Target, S23 ribosomal protein from bacteria: MDLAVESYEVTKDFPREEVYGLISQIRRAASSVPANIAEGHGRNATGSYVQHLKIAQGSLKELETHFILSSRLGFVSKDRIHVVMATSEEIGKMLRSLIRSLQEERNGRTT

Starting minibinder: MSMKEKAKKVIIEEIDKLLEEIKTEDDLEELADKLKAKLKVFINTLEEIDPEKFKKLFEKPDEFDDASPPERIEGYEKILKAIKKLLQ

Computed backbone of the complex, before any changes:
């Protein structure tokens, strides 16, 4: 939620025509994270949940890469993306921990 | 230097950093996940810059999803090198 909103706000400041692909890719990646977390939510299908969480992880890493590239190209300052990058890192830690925990539960449930 | 050429140069520099990380990283699954994500971004960006040249990359990162982490890394490394060659 906050990640997608902040990513949208940051990309409003991007140059339009020269970075069209970056804006849409950032917004797509930022939307994909909460969508996959929500889609995977369901205890009866733990394997599917882990798959969606891993997709969300990938989207986070893509989002971070888009912002780094945008910063290196001069479309946005490092200070402007600092908050969204910190939010992405926190979500990444949460996803890694949740995936590990679910994989341990799966191993213990003998399914 | 045009913005397109600057983007290509930045991508080359990022690829060089990743090729060095491959030599030292010991968490192979995390490295594979990182390489996949960065490759997808680089490819999408390059396809926006020069679609004629870069839509011909036949080895997409998703093709390695079923491989082991070492095999994924090997495949991604090959793609990184191929992109760098096309940019030079």
């Amino acid at each position: 939620m906050d990640l997608a909103v902040e990513s949208y706000e940051v990309t409003k400041d991007f140059p339009r025509e020269e970075v069209y692909g970056l804006i849409s890719q950032i917004r797509r990646a930022a939307s994909s994270v909460p969508a996959n977390i929500a889609e995977g939510h369901g205890r009866n299908a733990t394997g599917s949940y882990v798959q969606h969480l891993k997709i969300a992880q990938g989207s986070l890493k893509e989002l971070e890469t888009h912002f780094i590239l945008s910063s290196r190209l001069g479309f946005v300052s490092k200070d402007r993306i600092h908050v969204v990058m910190a939010t992405s890192e926190e979500i990444g830690k949460m996803l890694r921990s949740l995936i590990r925990s679910l994989q341990e539960e799966r191993n213990g449930r003998t399914t | 230097m045009s913005m397109k050429e600057k983007a290509k140069k930045v991508i080359i520099e990022e690829i060089d950093k990743l090729l060095e990380e491959i030599k030292t990283e010991d968490d192979l699954e995390e490295l594979a996940d990182k390489l996949k994500a960065k490759l997808k971004v680089f490819i999408n960006t390059l396809e926006e810059i020069d679609p004629e040249k870069f839509k011909k990359l036949f080895e997409k990162p998703d093709e390695f999803d079923d491989a082991s982490p070492p095999e994924r890394i090997e495949g991604y490394e090959k793609i990184l090198k191929a992109i760098k060659k096309l940019l030079q």

All structures and binding effects described here were predicted by computation, and none was measured experimentally.

The first variant carried Thr45Val in the binder's second helix, where the threonine rested against target Leu69. Modeling suggested that the binder gained affinity, and this variant became the incumbent, the design on which further mutations were made. Valine kept the Leu69 contact and added target Tyr20. Exchanging a hydroxyl for a methyl group probably suited these largely nonpolar neighbors without adding much bulk.

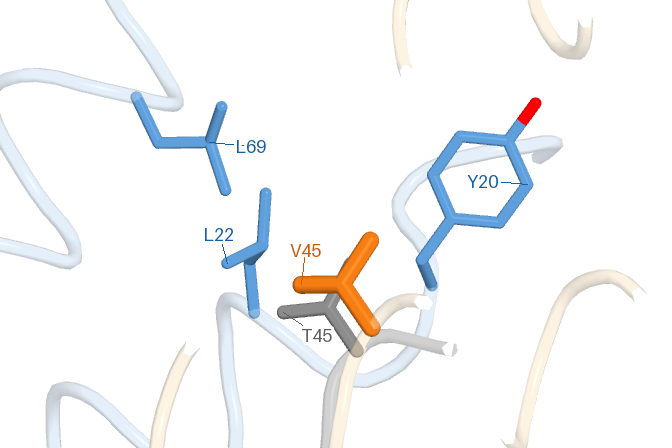
Thr45Val with target Tyr20, Leu22 and Leu69, showing the old side chain in gray, the new one in orange and target residues in blue. Dashes in these pictures mark polar contacts in a single prediction; a bond that most other predictions lack is treated as absent in the text.

Ile11Met changed a first-helix residue that only grazed target Leu69. Introducing it brought a decline in predicted binding. Methionine made equally little contact, so the interface offered no clear explanation.

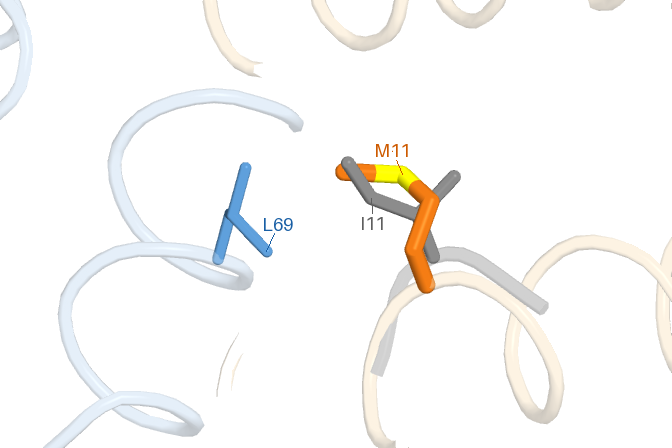
Ile11Met beside target Leu69.

Lys4Phe+Glu14Arg altered two first-helix positions: the backbone of Lys4 hydrogen-bonded to target Tyr20, and Glu14 formed a salt bridge with target Arg72. Under this pair, computed affinity fell sharply. No reliable bound structure emerged. Placing an arginine opposite Arg72 plausibly turned attraction into repulsion, although neither mutation was tested alone.

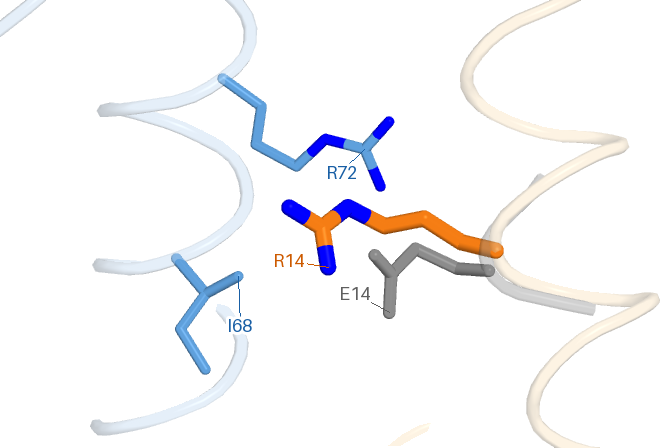
Glu14Arg, superimposed on the earlier design's pose, with target Ile68 and Arg72.

Glu13Lys reversed the charge of the other first-helix glutamate paired with target Arg72. The models indicated a loss of affinity. Lysine found no steady partner on the target, and the missing salt bridge was the likely cost.

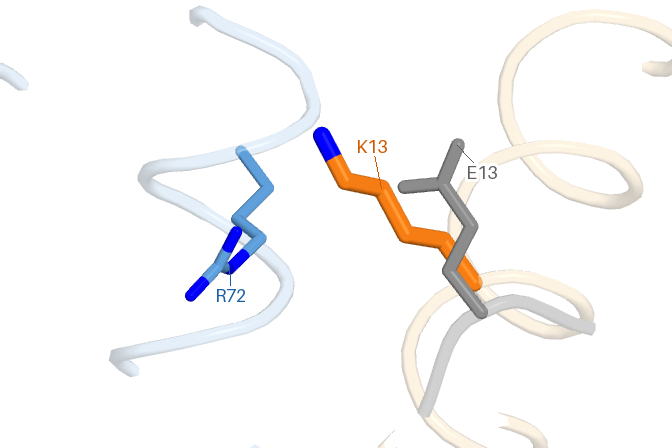
Glu13Lys with target Arg72.

Val10Glu put an acid where the first helix nestled against target Leu69, Arg72 and Leu73. The result was a large decline in predicted binding. Glutamate formed a salt bridge with Arg72 but left both leucines, suggesting that another charge pair could not replace nonpolar packing here.

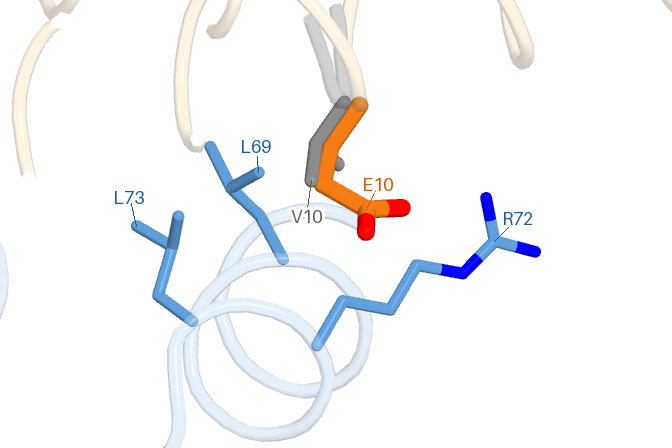
Val10Glu with target Leu69, Arg72 and Leu73.

Lys34Gln+Lys38Gln neutralized two second-helix lysines, the first brushing target Lys61 and the second lying against target Thr65. Under these mutations, modeled affinity moved downward. The glutamines contacted those same respective residues, while binder Lys40 lost its salt bridge to target Glu62. These changes did not clearly explain the decline or single out either mutation.

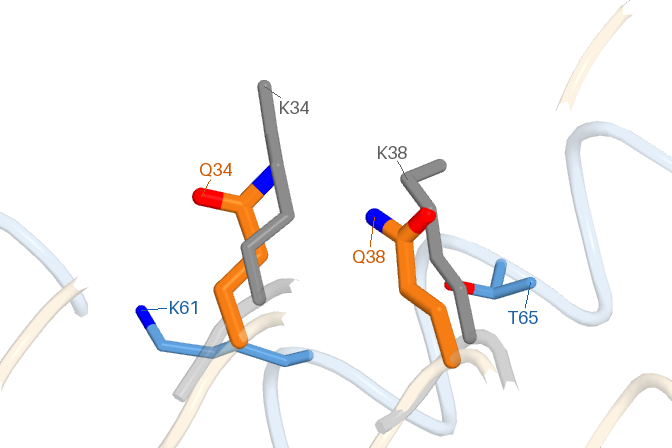
Lys34Gln+Lys38Gln with target Lys61 and Thr65.

Glu13Trp+Glu29Thr replaced an acid in each helix, the salt-bridge partners of target Arg72 and Lys54, respectively. Modeling suggested that the binder lost affinity. Tryptophan lay against Arg72, and threonine made no lasting target contact. The new packing apparently did not make up for two lost charge pairs.

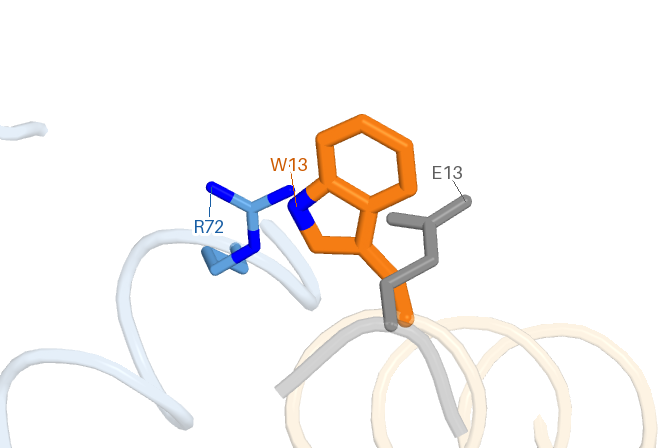
Glu13Trp beside target Arg72.

Phe42Arg changed a second-helix residue that had only marginal contact with target Thr65. Introducing it produced a steep decline in predicted binding. The binder could no longer be placed on the target with confidence. So small a contact hardly explained this; the phenylalanine may have supported the binder's own hydrophobic packing, which a charged side chain would disturb.

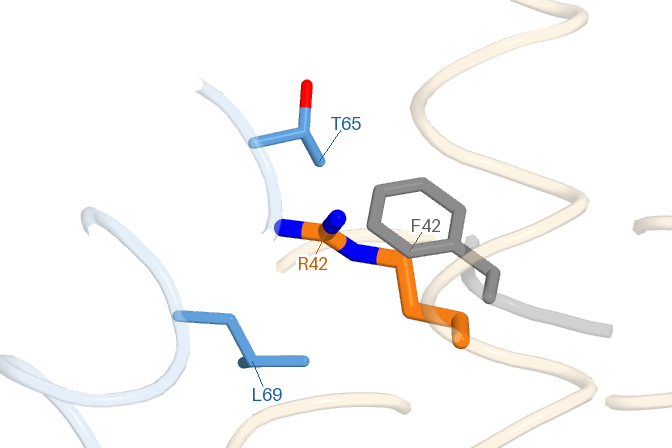
Phe42Arg with target Thr65 and Leu69.

Glu30Phe put an aromatic ring in place of a second-helix acid paired with target Lys61. With this mutation, computed affinity dropped. The ring leaned on target Lys61 and Arg96, but binder Asp33 lost touch with Lys61, as did binder Ala37 with target Glu62. This basic patch seemed to prefer a negative charge to a large nonpolar group.

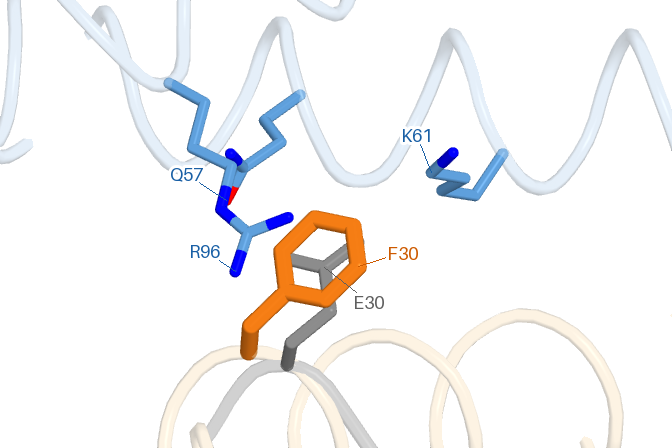
Glu30Phe with target Gln57, Lys61 and Arg96.

Lys6Asn+Glu30Phe combined that replacement of the acid with a change at first-helix Lys6, which lay against target Leu73. The models pointed to a large loss of affinity relative to the incumbent. Asparagine hydrogen-bonded to the backbone of target Arg72, and phenylalanine met target Gln57 and Arg96. Among other shifts, binder Glu25 gained a salt bridge to Arg96, while binder Glu14 lost its bridge to Arg72. Since Glu30Phe alone cost less, Lys6Asn probably added to the damage, perhaps by shifting the first helix.

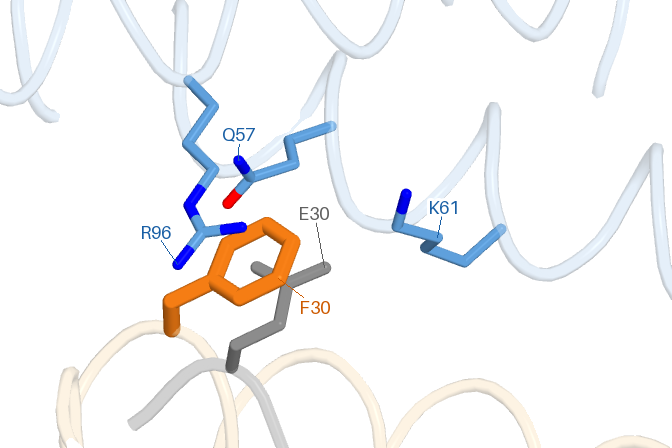
Glu30Phe in the Lys6Asn+Glu30Phe variant, with target Gln57, Lys61 and Arg96.

Ala37Asn enlarged a second-helix residue tucked against target Lys61 and Glu62. What followed was a severe decline in predicted binding. No dependable bound arrangement was found, possibly because the site had little room for more than a methyl group.

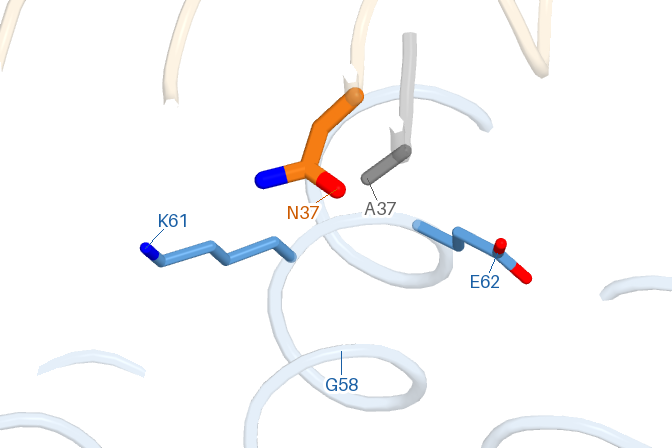
Ala37Asn with target Gly58, Lys61 and Glu62.

Lys4Asp reversed a charge near the start of the first helix, where the lysine made a backbone hydrogen bond to target Tyr20. Under Lys4Asp, modeled affinity moved upward, making Lys4Asp+Thr45Val the incumbent. Aspartate kept the backbone bond and added a second hydrogen bond to Tyr20, and binder Met3 gained a backbone hydrogen bond to the same tyrosine. A short hydrogen-bond acceptor likely helped anchor this end of the helix.

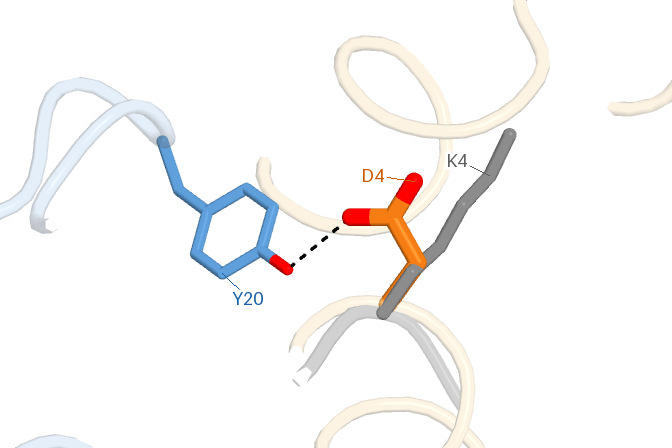
Lys4Asp beside target Tyr20.

Glu30Asp shortened the second-helix acid that paired with target Lys61. Modeling suggested that the binder retained about the same affinity, and the incumbent stayed. Aspartate preserved the salt bridge, so charge appeared to matter more than reach.

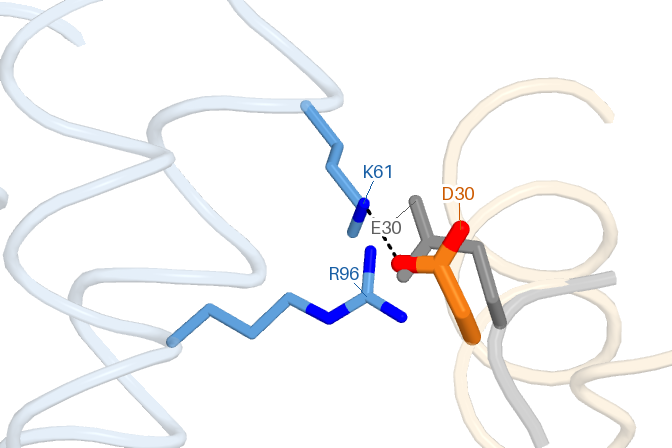
Glu30Asp with target Lys61 and Arg96.

Asp33Val replaced a second-helix acid that rested on target Lys61. Introducing it gave no appreciable shift in predicted binding, and it was not kept. Valine touched target Gln57 instead, perhaps trading one modest contact for another.

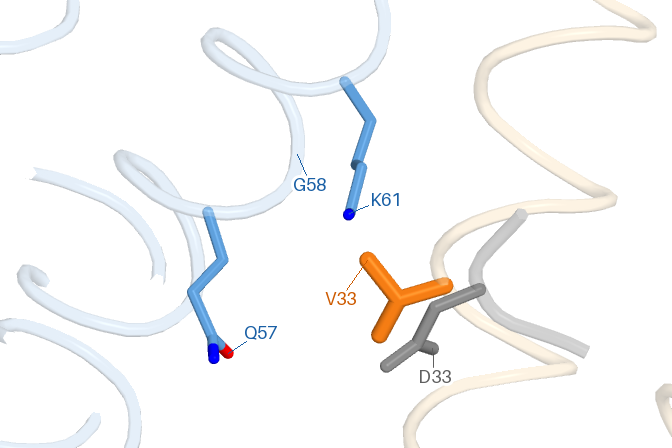
Asp33Val with target Gln57, Gly58 and Lys61.

Glu30Asp+Lys38Ser shortened both the acid paired with target Lys61 and the lysine lying on target Thr65. Under this combination, computed affinity rose, and both mutations joined the incumbent. Asp30 formed salt bridges with target Lys61 and Arg96 and also packed against the latter. Ser38 scarcely reached Thr65, which binder Phe42 now lay against. The gain came even though binder Met3 left target Leu73 and binder Lys40 lost its bridge to target Glu62. Because Glu30Asp alone was neutral, Lys38Ser seemed to make the difference, alone or together with it, possibly by letting the helix settle closer.

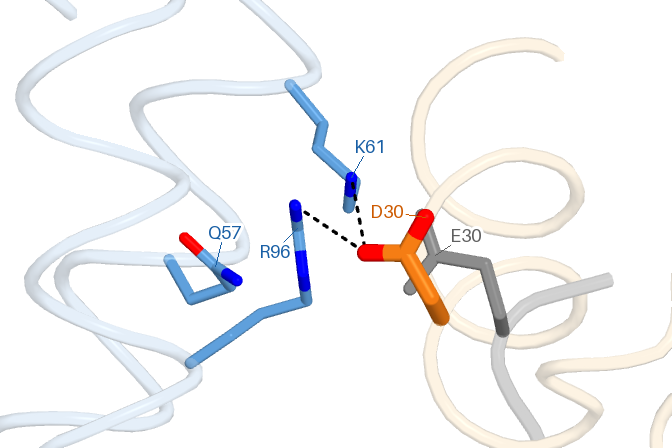
Glu30Asp in the Glu30Asp+Lys38Ser variant, with target Gln57, Lys61 and Arg96.

Asp30Thr+Val45Ile changed the acid bridging target Lys61 and Arg96 and the valine contacting target Tyr20 and Leu69. In the models, the binder lost affinity. Threonine only skimmed the two basic residues, and isoleucine kept Tyr20 but not Leu69. Elsewhere, binder Phe42 reached Leu69, while binder Ala7 and Val10 came away from target Leu73 and Leu69, respectively. The missing charge, the extra bulk or both could have been responsible.

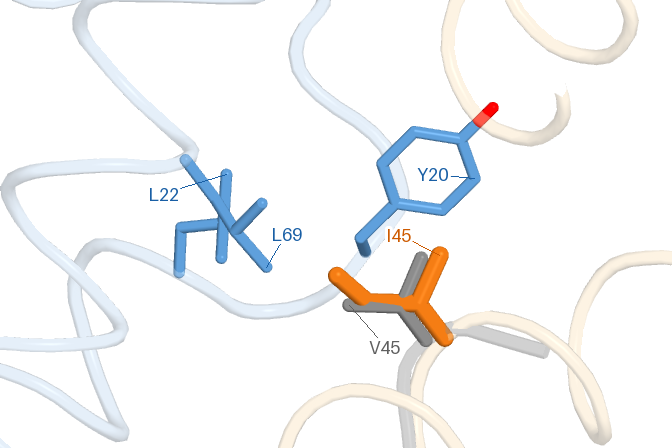
Val45Ile with target Tyr20, Leu22 and Leu69.

Lys17Tyr+Val45Trp replaced a first-helix lysine close to the like-charged target Arg72, along with the valine on target Tyr20 and Leu69. Introducing the pair led to a decline in predicted binding. Tyrosine hardly met Arg72, while tryptophan spread over target Tyr20, Leu22, Leu69 and Leu73. Binder Ala7 and Val10 again lost their respective contacts with Leu73 and Leu69. The large ring may have crowded the first helix, though its effect was not separated from that of Lys17Tyr.

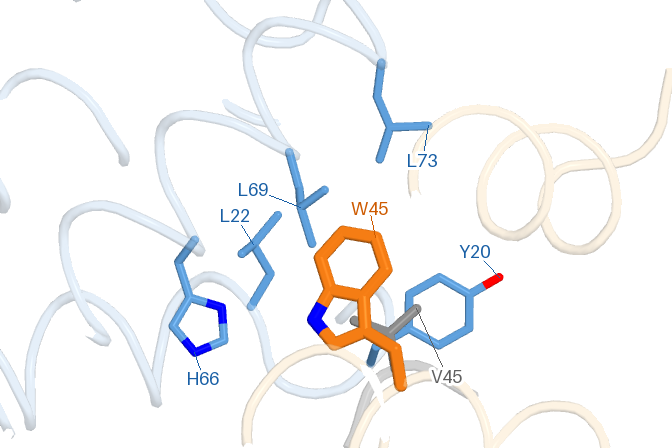
Val45Trp with target Tyr20, Leu22, His66, Leu69 and Leu73.

Ala37Arg placed a long, charged side chain where the second-helix alanine met target Lys61 and Glu62. Under this mutation, modeled affinity fell steeply. Arginine touched both residues and target Gly58, but binder Asp30 stopped packing against target Arg96. As with asparagine, a larger residue probably kept the helix from seating closely.

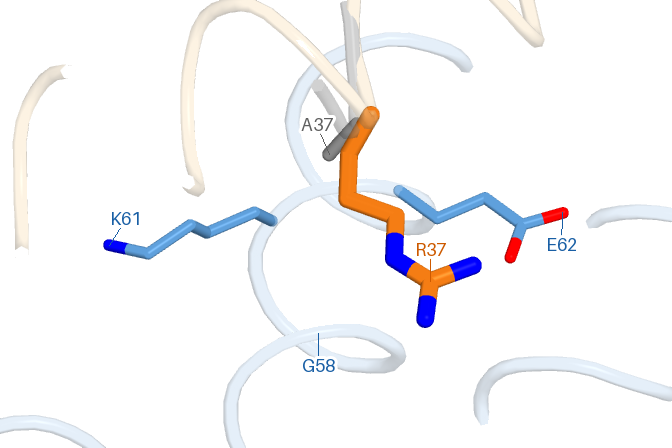
Ala37Arg with target Gly58, Lys61 and Glu62.

The best design overall carried Lys4Asp+Glu30Asp+Lys38Ser+Thr45Val. It had a confidently modeled interface and was predicted to bind far better than the starting minibinder.

Final sequence: MSMDEKAKKVIIEEIDKLLEEIKTEDDLEDLADKLKASLKVFINVLEEIDPEKFKKLFEKPDEFDDASPPERIEGYEKILKAIKKLLQ

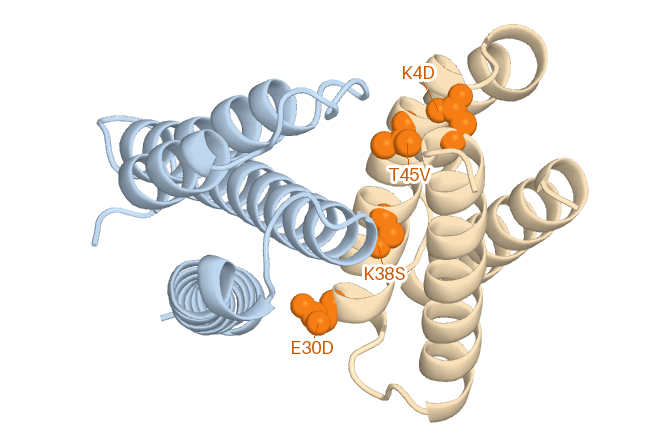
The final complex, with the target in pale blue, the binder in pale orange and side chains that differ from the start as orange spheres.

Taken together, the predictions favored compact nonpolar residues, binder Ala7, Val10 and Val45, over the target patch formed by Tyr20, Leu69 and Leu73, with binder Asp4 hydrogen-bonding to Tyr20. They favored acids opposite the target's basic residues: binder Glu13 and Glu14 facing Arg72, and binder Asp30 facing Lys61 and Arg96. Binder Asp27 and Glu29 added bridges to target Arg100 and Lys54, though their separate worth was untested. Along the second helix, the preferred design had a tiny Ala37, a small Ser38 in combination with Asp30, and hydrophobic Val41 and Phe42 against target Thr65, while binder position 33 tolerated valine. The models argued against a charge at binder positions 10 or 42, a larger residue at 37, methionine at 11, and removing or reversing the acids that faced target Arg72 and Lys61 from positions 13, 14 and 30. Asparagine at binder position 6 and bulk beyond valine at 45 also looked unfavorable, although these, like the reversal at 14, were seen only alongside another mutation.